Shaping a minibinder against a DUF1508 protein

The target was a DUF1508 domain-containing protein from Flavobacteriaceae.

Target sequence: MALFVISKQESGNYRFTFTLRKGNPVLTGISCREKPDCEAIIAAMKEHIGLFTVTRKHTPSGRYFFRLSRGGLVLATSRKFTTLLRLSKAIENVTEQIAEAEILDFSGNEDVFAGSSR

Starting design: EEEDIEKKLFDIWARNYDDLVKEFRRFEERRRRGGASEEEEEEIEEFREQLKAFEEFAKEFERAQ

Predicted starting complex, target first:
Amino acid sequence: MALFVISKQESGNYRFTFTLRKGNPVLTGISCREKPDCEAIIAAMKEHIGLFTVTRKHTPSGRYFFRLSRGGLVLATSRKFTTLLRLSKAIENVTEQIAEAEILDFSGNEDVFAGSSR
Amino acid sequence: EEEDIEKKLFDIWARNYDDLVKEFRRFEERRRRGGASEEEEEEIEEFREQLKAFEEFAKEFERAQ
Repeated sequence: MALFVISKQESGNYRFTFTLRKGNPVLTGISCREKPDCEAIIAAMKEHIGLFTVTRKHTPSGRYFFRLSRGGLVLATSRKFTTLLRLSKAIENVTEQIAEAEILDFSGNEDVFAGSSR
Repeated sequence: EEEDIEKKLFDIWARNYDDLVKEFRRFEERRRRGGASEEEEEEIEEFREQLKAFEEFAKEFERAQ
């Protein structure tokens, strides 16, 4: 099952990762102060992945990765890959699987009161 | 419809810009103290590029308004 996982960072901010079916985590989202912002990015990707721009990058260490952006705003960054072929396959798989991904919230619920105030 | 999504994402980025800058500065300080790995160095550069991309998007977004 392709999966978004929301977690809470040390700073108290929220971030998601996205995992392909039978794969390792492939995308990490930008850090968000509010959980609903994190959720809104996930929803936008699930509903409108075709509107996002995929930008391929090459690192000084000889690895490859990609970013998903809209209008130049980066919303998620991929893990690093050893070849362009693996990179291209990852992009294809993300595009194919992201709409049907489930969402798992590991952010740990704060107190009911803290969660209610969001 | 496409404009609604761009506005939402711009608003999200704008809301989180200060926190993203703070995270970037924490990484820079850790690097200065000699704690940064090669992976952390690459993350710092990625943050720098993301901040630049936000500036460029903000210009385009305001122009489209």

Every structure and every change in binding described here was computed, not measured.

The starting design, a 65-residue minibinder, met the target with two helices. Along the first, binder L9, F10, I12 and W13 covered a largely nonpolar patch that included target I30, I41, F52, L73 and L75. Polar contacts flanked it: binder E2 and E6 paired with target R70, while binder R15 and N16 reached target D37. Along the second helix, binder E49 paired with target K57 and R67, and binder Q50, F54 and F57 rested against target V74, L73 and G71, respectively. This was the first working design, and each round was judged against the working design of the moment.

Round 1. F10M left predicted affinity about where it was. In the first helix, methionine lay against target L73 as phenylalanine had, and binder L9 added a contact with target I41. A flexible nonpolar chain apparently served as well as an aromatic ring here. F10 stayed.

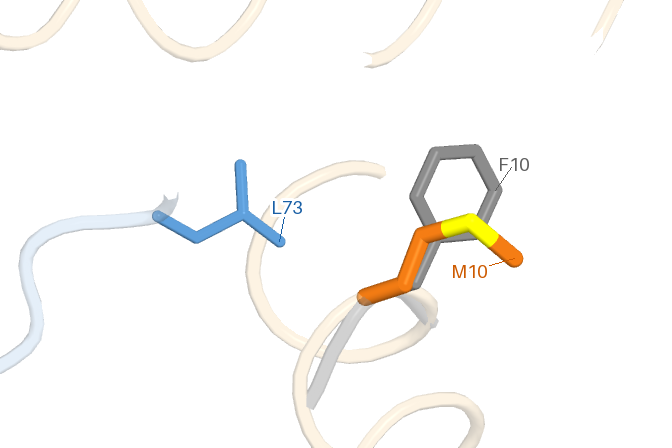
F10M beside target L73, with the old side chain in gray, the new one in orange and the target in blue. Here and below, any dashes link polar atoms that lie close in one sampled model; only those that persist from model to model count as bonds in the text.

Round 2. For binding to the target, R15K was predicted to be neutral. Lysine preserved the first helix's salt bridge to target D37 and added one to target E34, while binder N16 lost its hydrogen bond to D37. Either positive side chain seemed to suit this acidic spot, and R15 was kept.

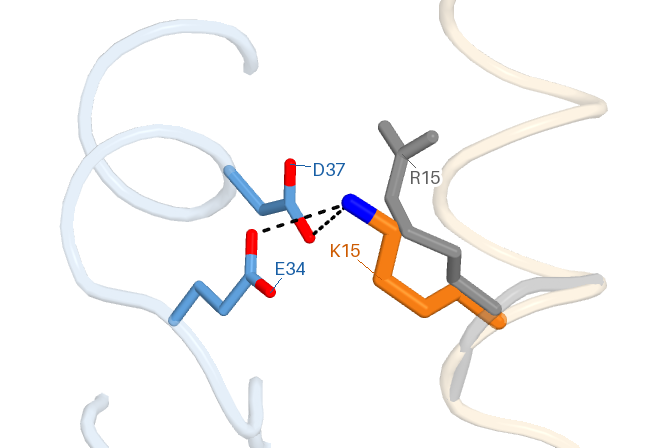
R15K with target E34 and D37.

Round 3. In the model, F57R appeared to boost binding. Phenylalanine, late in the second helix, had rested on target G71; arginine lay against target L73 instead. Binder E42 also gained a hydrogen bond to the backbone of target S61. Arginine's long stem can cover a nonpolar neighbour while its charged tip stays in water, which may explain the gain. F57R entered the working design.

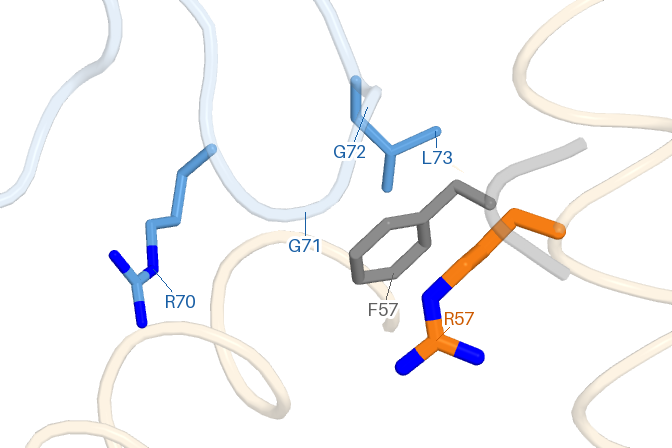
F57R with target R70, G71, G72 and L73.

Round 4. I12N/W13F probably meant a large loss of affinity, according to the prediction. In the first helix, I12 had contacted target D37 and I41, and W13 had covered target I30 and L73 while hydrogen-bonding to the backbone of V74. The variant could not be placed reliably on the target. Asparagine brings polarity to a nonpolar contact, and phenylalanine is smaller than tryptophan and lacks its ring NH. Either could have been responsible, and both were dropped.

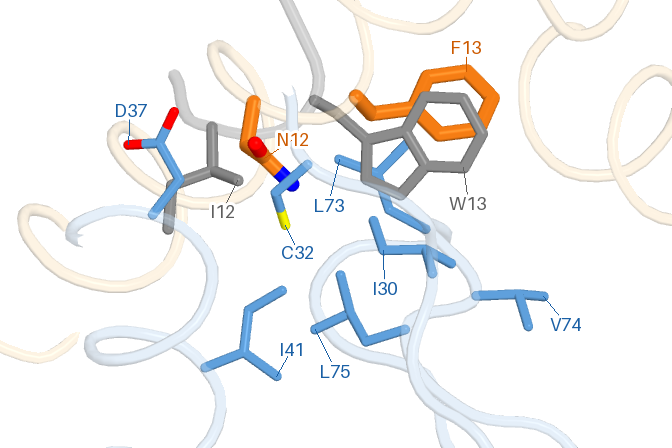
I12N/W13F with target residues including I30, D37, I41, L73 and V74.

Round 5. Adding I12P/R15K was expected to make binding much weaker. Again no trustworthy bound arrangement emerged to compare with the contacts of I12 or the R15 salt bridge to target D37. Since R15K alone had been neutral in round 2, proline was the likelier cause: it lacks a backbone NH and tends to distort a helix. The pair was discarded.

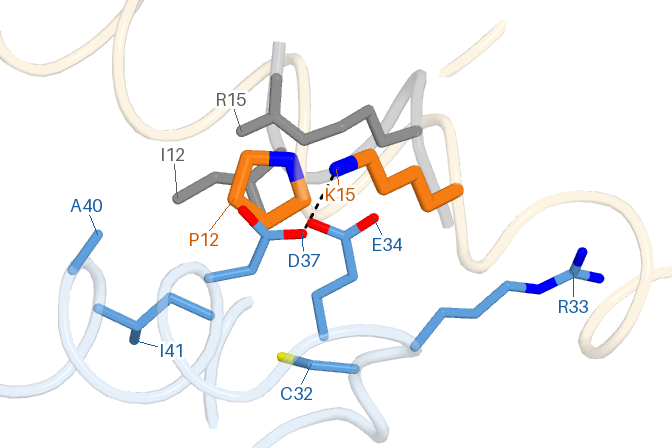
I12P/R15K with target residues including E34, D37, A40 and I41.

Round 6. With E49K, the working design's predicted affinity was retained. The charge reversal in the second helix removed salt bridges to target K57 and R67, and lysine found no lasting partner. Binder E43 paired with R67 instead, and binder Q50 hydrogen-bonded to the backbone of target V74, although binder F10 and W13 lost some nonpolar contact. The new interactions may have offset the losses. E49 remained.

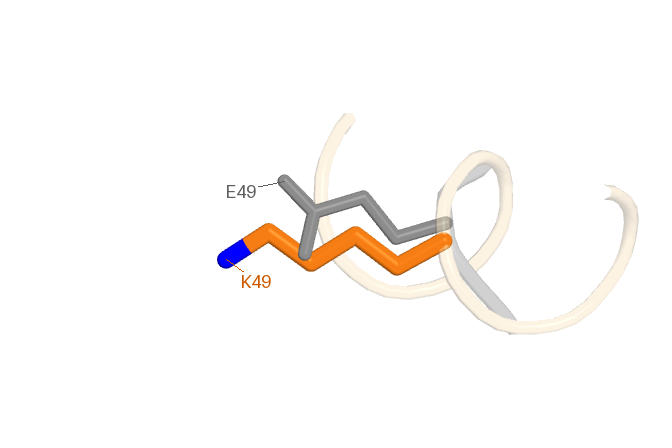
E49K, with the old binder overlaid on the new pose and no target residue near enough to draw.

Round 7. E39L was predicted to be detrimental to binding. In the working design, this second-helix glutamate formed a salt bridge with target R63, whereas leucine only grazed target S61. Trading a charge pair for a nonpolar group with little to bury was a plausible reason for the loss. E39 was kept.

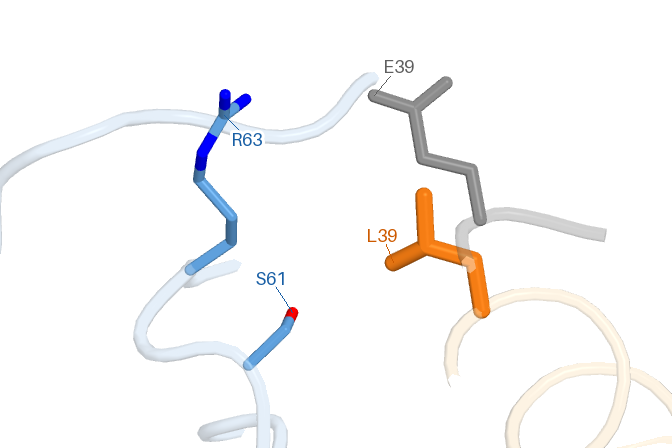
E39L with target S61 and R63.

Round 8. E46S appeared neutral in the model. Glutamate, midway along the second helix, had lain against target F65 and R67 and paired with the latter's charge; the short serine merely brushed target R67 and V74. Binder W13 lost its contact with target I30 and its hydrogen bond to V74, while binder E42 gained a salt bridge to target K57 and binder L9 reached target I41. The interface seemed able to resettle at little cost. E46 stayed.

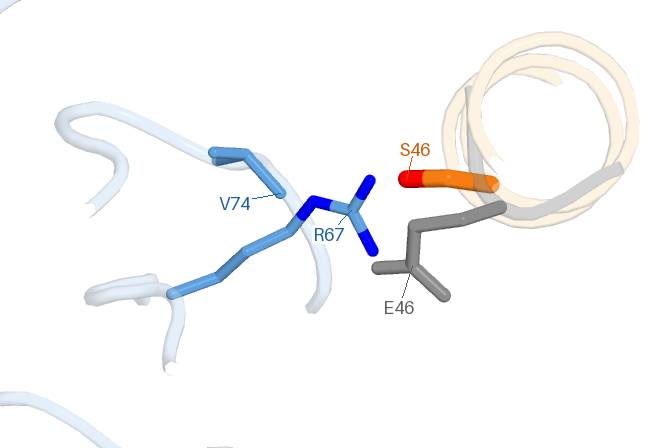
E46S with target R67 and V74, the old binder overlaid on the new pose.

Round 9. The computed verdict on N16A was a probable loss of affinity. This first-helix asparagine had sat against target C32 and hydrogen-bonded to both D37 and the backbone of R33. Alanine made only glancing contact with target S31, and binder E38 came away from target S61. A methyl group cannot replace an amide's hydrogen bonds or reach, which likely accounted for the decline. N16 was retained.

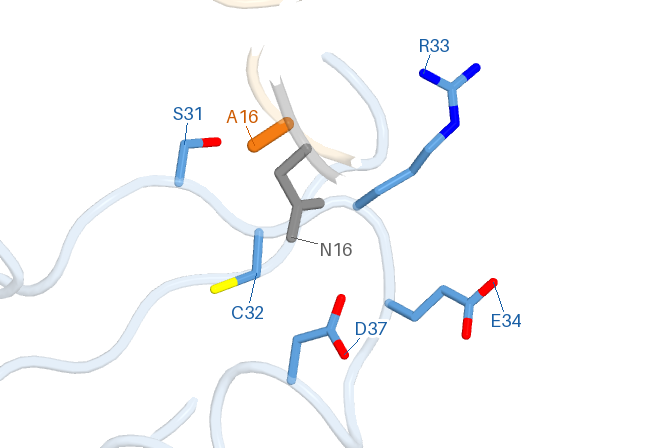
N16A with target S31, C32, R33, E34 and D37.

Round 10. Adding E6L/E46S was expected to leave binding much the same. Near the start of the first helix, leucine still touched target R70 but gave up glutamate's salt bridge to it and the contact with G71. Binder E2 lost its bridge to R70 too. S46 and W13 behaved as in round 8. Meanwhile binder L9 reached target I41 and A44, and binder E39 paired with target K80, perhaps compensating. Neither mutation was adopted.

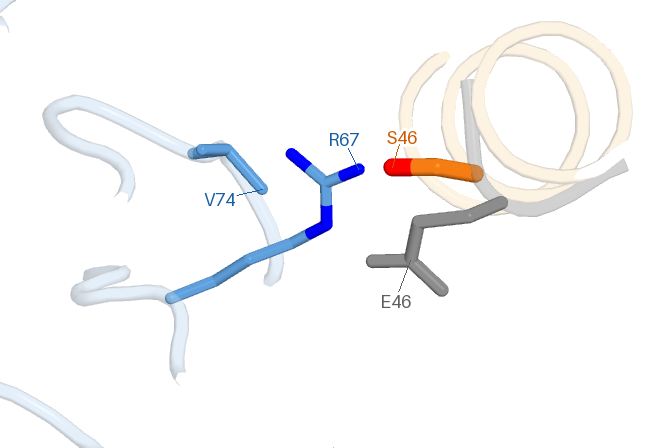
E46S with target R67 and V74, the old binder overlaid on the new pose.

Round 11. With E6L/E39D, predicted affinity fell below that of the working design. L6 again touched target R70 without a salt bridge. Aspartate at binder position 39 hydrogen-bonded to target S61 in place of glutamate's pairing with R63, and binder W13 lost contact with target I30. Because E6L had been tolerated in round 10, suspicion fell on E39D, though it was not tested alone. Together with round 7, this suggested that position 39 needed length as well as charge. Both mutations were dropped.

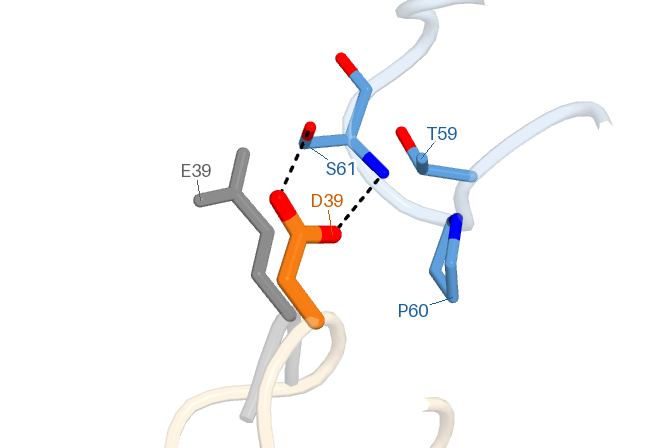
E39D with target T59, P60 and S61, the old binder overlaid on the new pose.

Round 12. E38Q was predicted to be beneficial for binding. In the second helix, glutamine lay against target S61 just as glutamate had. Elsewhere, binder E2 lost its salt bridge to target R70 and binder E42 its contact with target T59, so the contacts did not explain the gain. Removing a charge from a very acidic stretch of the binder may have helped. E38Q was carried forward.

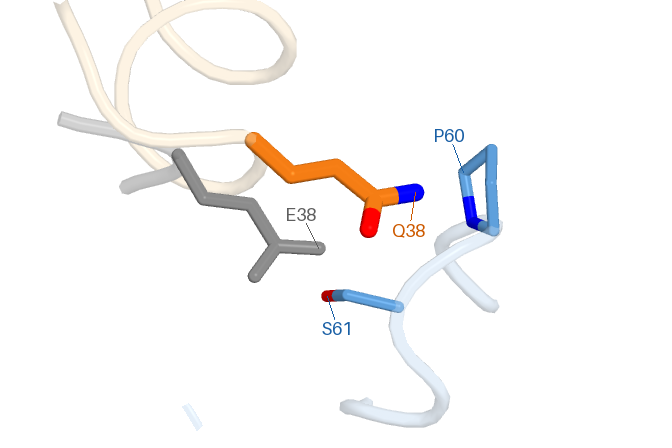
E38Q with target P60 and S61.

Round 13. In the model, E1S/Q50M appeared to strengthen binding. At the binder's tip, E1 had skimmed target H48, and serine made no persistent contact. In the second helix, methionine kept glutamine's contact with target V74 and extended to I30. Binder E2 regained its bridge to target R70, while binder E46 exchanged bridges to target K57 and R67 for one to K80 and a backbone hydrogen bond to R67. Better nonpolar coverage by M50 was an attractive explanation, but the mutations were never separated. Both joined the working design.

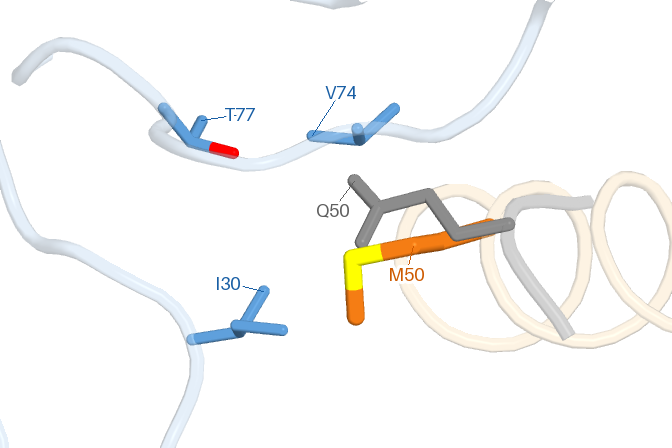
Q50M with target I30, V74 and T77.

Round 14. F27L/E46N probably made no real difference to predicted affinity. Neither side chain at binder position 27, in the first helix, engaged the target consistently. N46 kept the contact with target F65 and hydrogen-bonded to R67, while binder E42 took over the salt bridge to target K80. As with serine, position 46 seemed not to need its charge. The working design was unchanged.

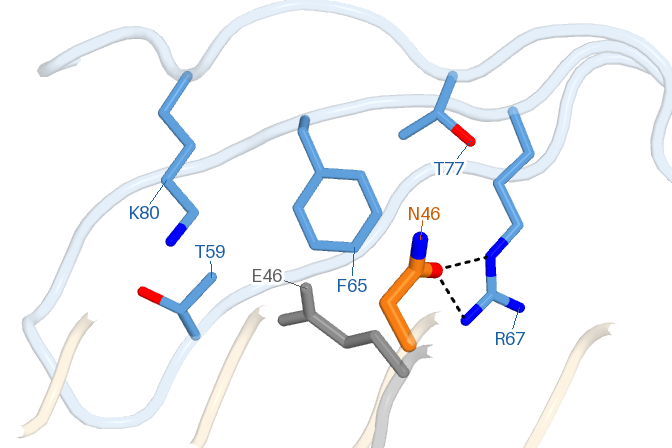
E46N with target T59, F65, R67, T77 and K80.

Round 15. Adding E56A was expected to make binding no different. Neither glutamate nor alanine at this second-helix position held a contact with the target, and alanine suits a helix, so presumably little was disturbed. E56 stayed.

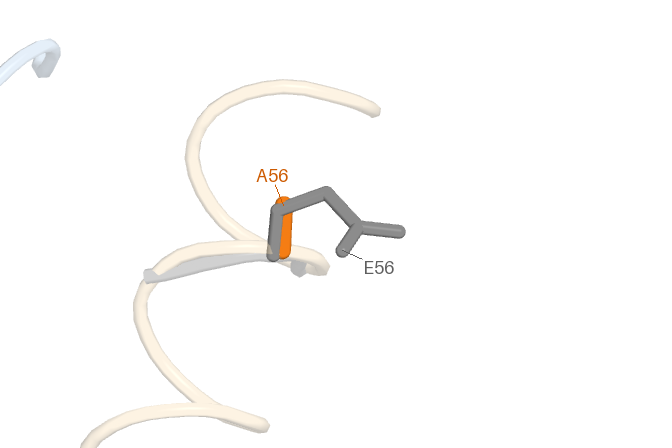
E56A, with no target residue close enough to be shown.

Round 16. With L9F, predicted affinity held steady. Phenylalanine kept the first helix's contacts with target F52, R70 and L75 and also reached A44. The site evidently had room for a larger nonpolar group without rewarding it. L9 was kept.

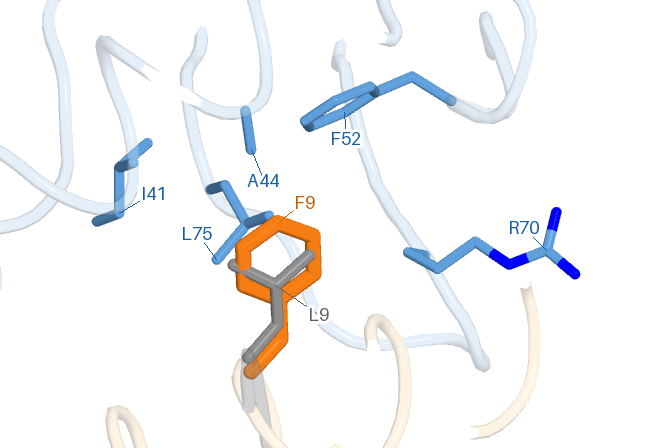
L9F with target I41, A44, F52, R70 and L75.

Round 17. R15N was predicted to be neutral for binding. The salt bridge to target D37 gave way to a backbone hydrogen bond with target R33. With arginine, lysine and asparagine all performing alike, a positive charge appeared optional at this first-helix position. R15 remained.

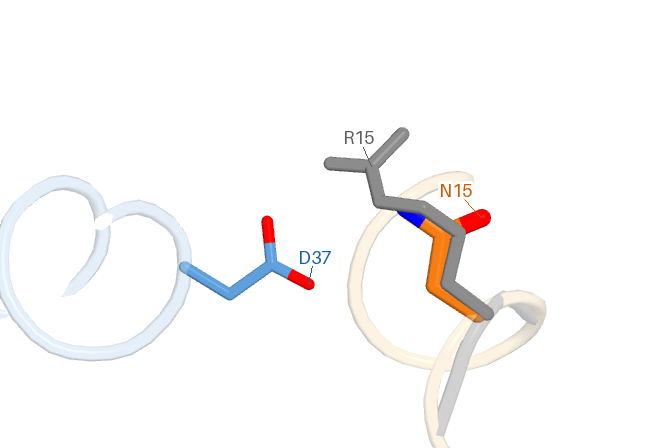
R15N with target D37.

Round 18. E6L/A53G appeared neutral in the model. L6 again kept its contact with target R70 while losing the salt bridge and the contact with G71. In the second helix, A53 had lightly touched target G72 and L73; glycine brushed only G72, and binder R57 gained contact with target G71. Glycine tends to loosen helices, but no net cost showed. Neither mutation was taken up.

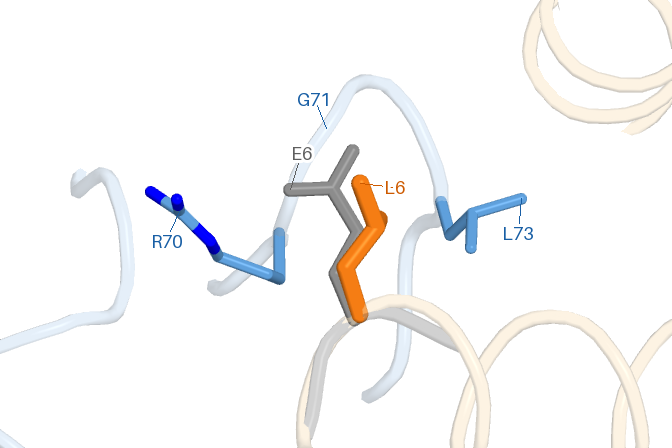
E6L with target R70, G71 and L73.

The best design overall came from round 13 and carried E1S/E38Q/Q50M/F57R. Its interface was modelled with confidence, and its predicted binding was far better than that of the starting design.

Final design: SEEDIEKKLFDIWARNYDDLVKEFRRFEERRRRGGASQEEEEEIEEFREMLKAFEERAKEFERAQ

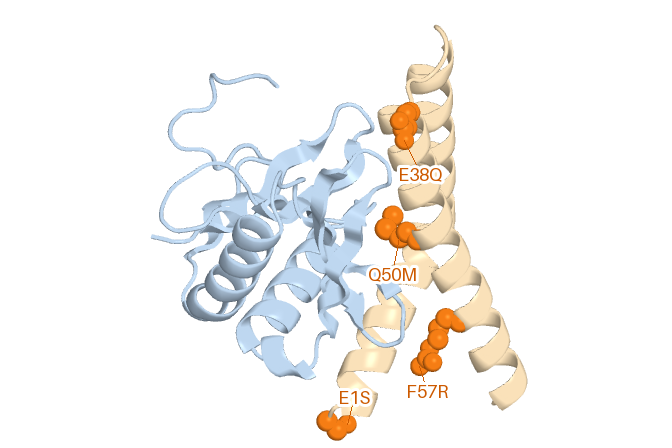
The final complex, with the target in pale blue, the binder in pale orange and side chains that differ from the start as orange spheres.

The predictions favored an intact first helix with nonpolar side chains over the target's I30, I41, F52, L73 and L75. Binder position 9 accepted leucine or phenylalanine, and position 10 phenylalanine or methionine. I12 and W13 were best preserved, since both variants that altered this pair fared very poorly, although neither residue was changed alone. Beside them, the model preferred asparagine to alanine at position 16, where it hydrogen-bonded to target R33 and D37.

On the second helix, the predictions favored arginine at 57 against target L73, neutral glutamine at 38 beside target S61, and methionine at 50 over target I30 and V74, the last tested only together with E1S. They also favored glutamate at 39, although its bridge to target R63 was not among the final design's main contacts. The salt bridges made by binder positions 6, 15, 46 and 49 appeared dispensable in the variants tried. What the predictions argued against was proline at 12, the combination I12N/W13F, stripping the amide from 16, and a nonpolar or probably even a shorter acidic side chain at 39.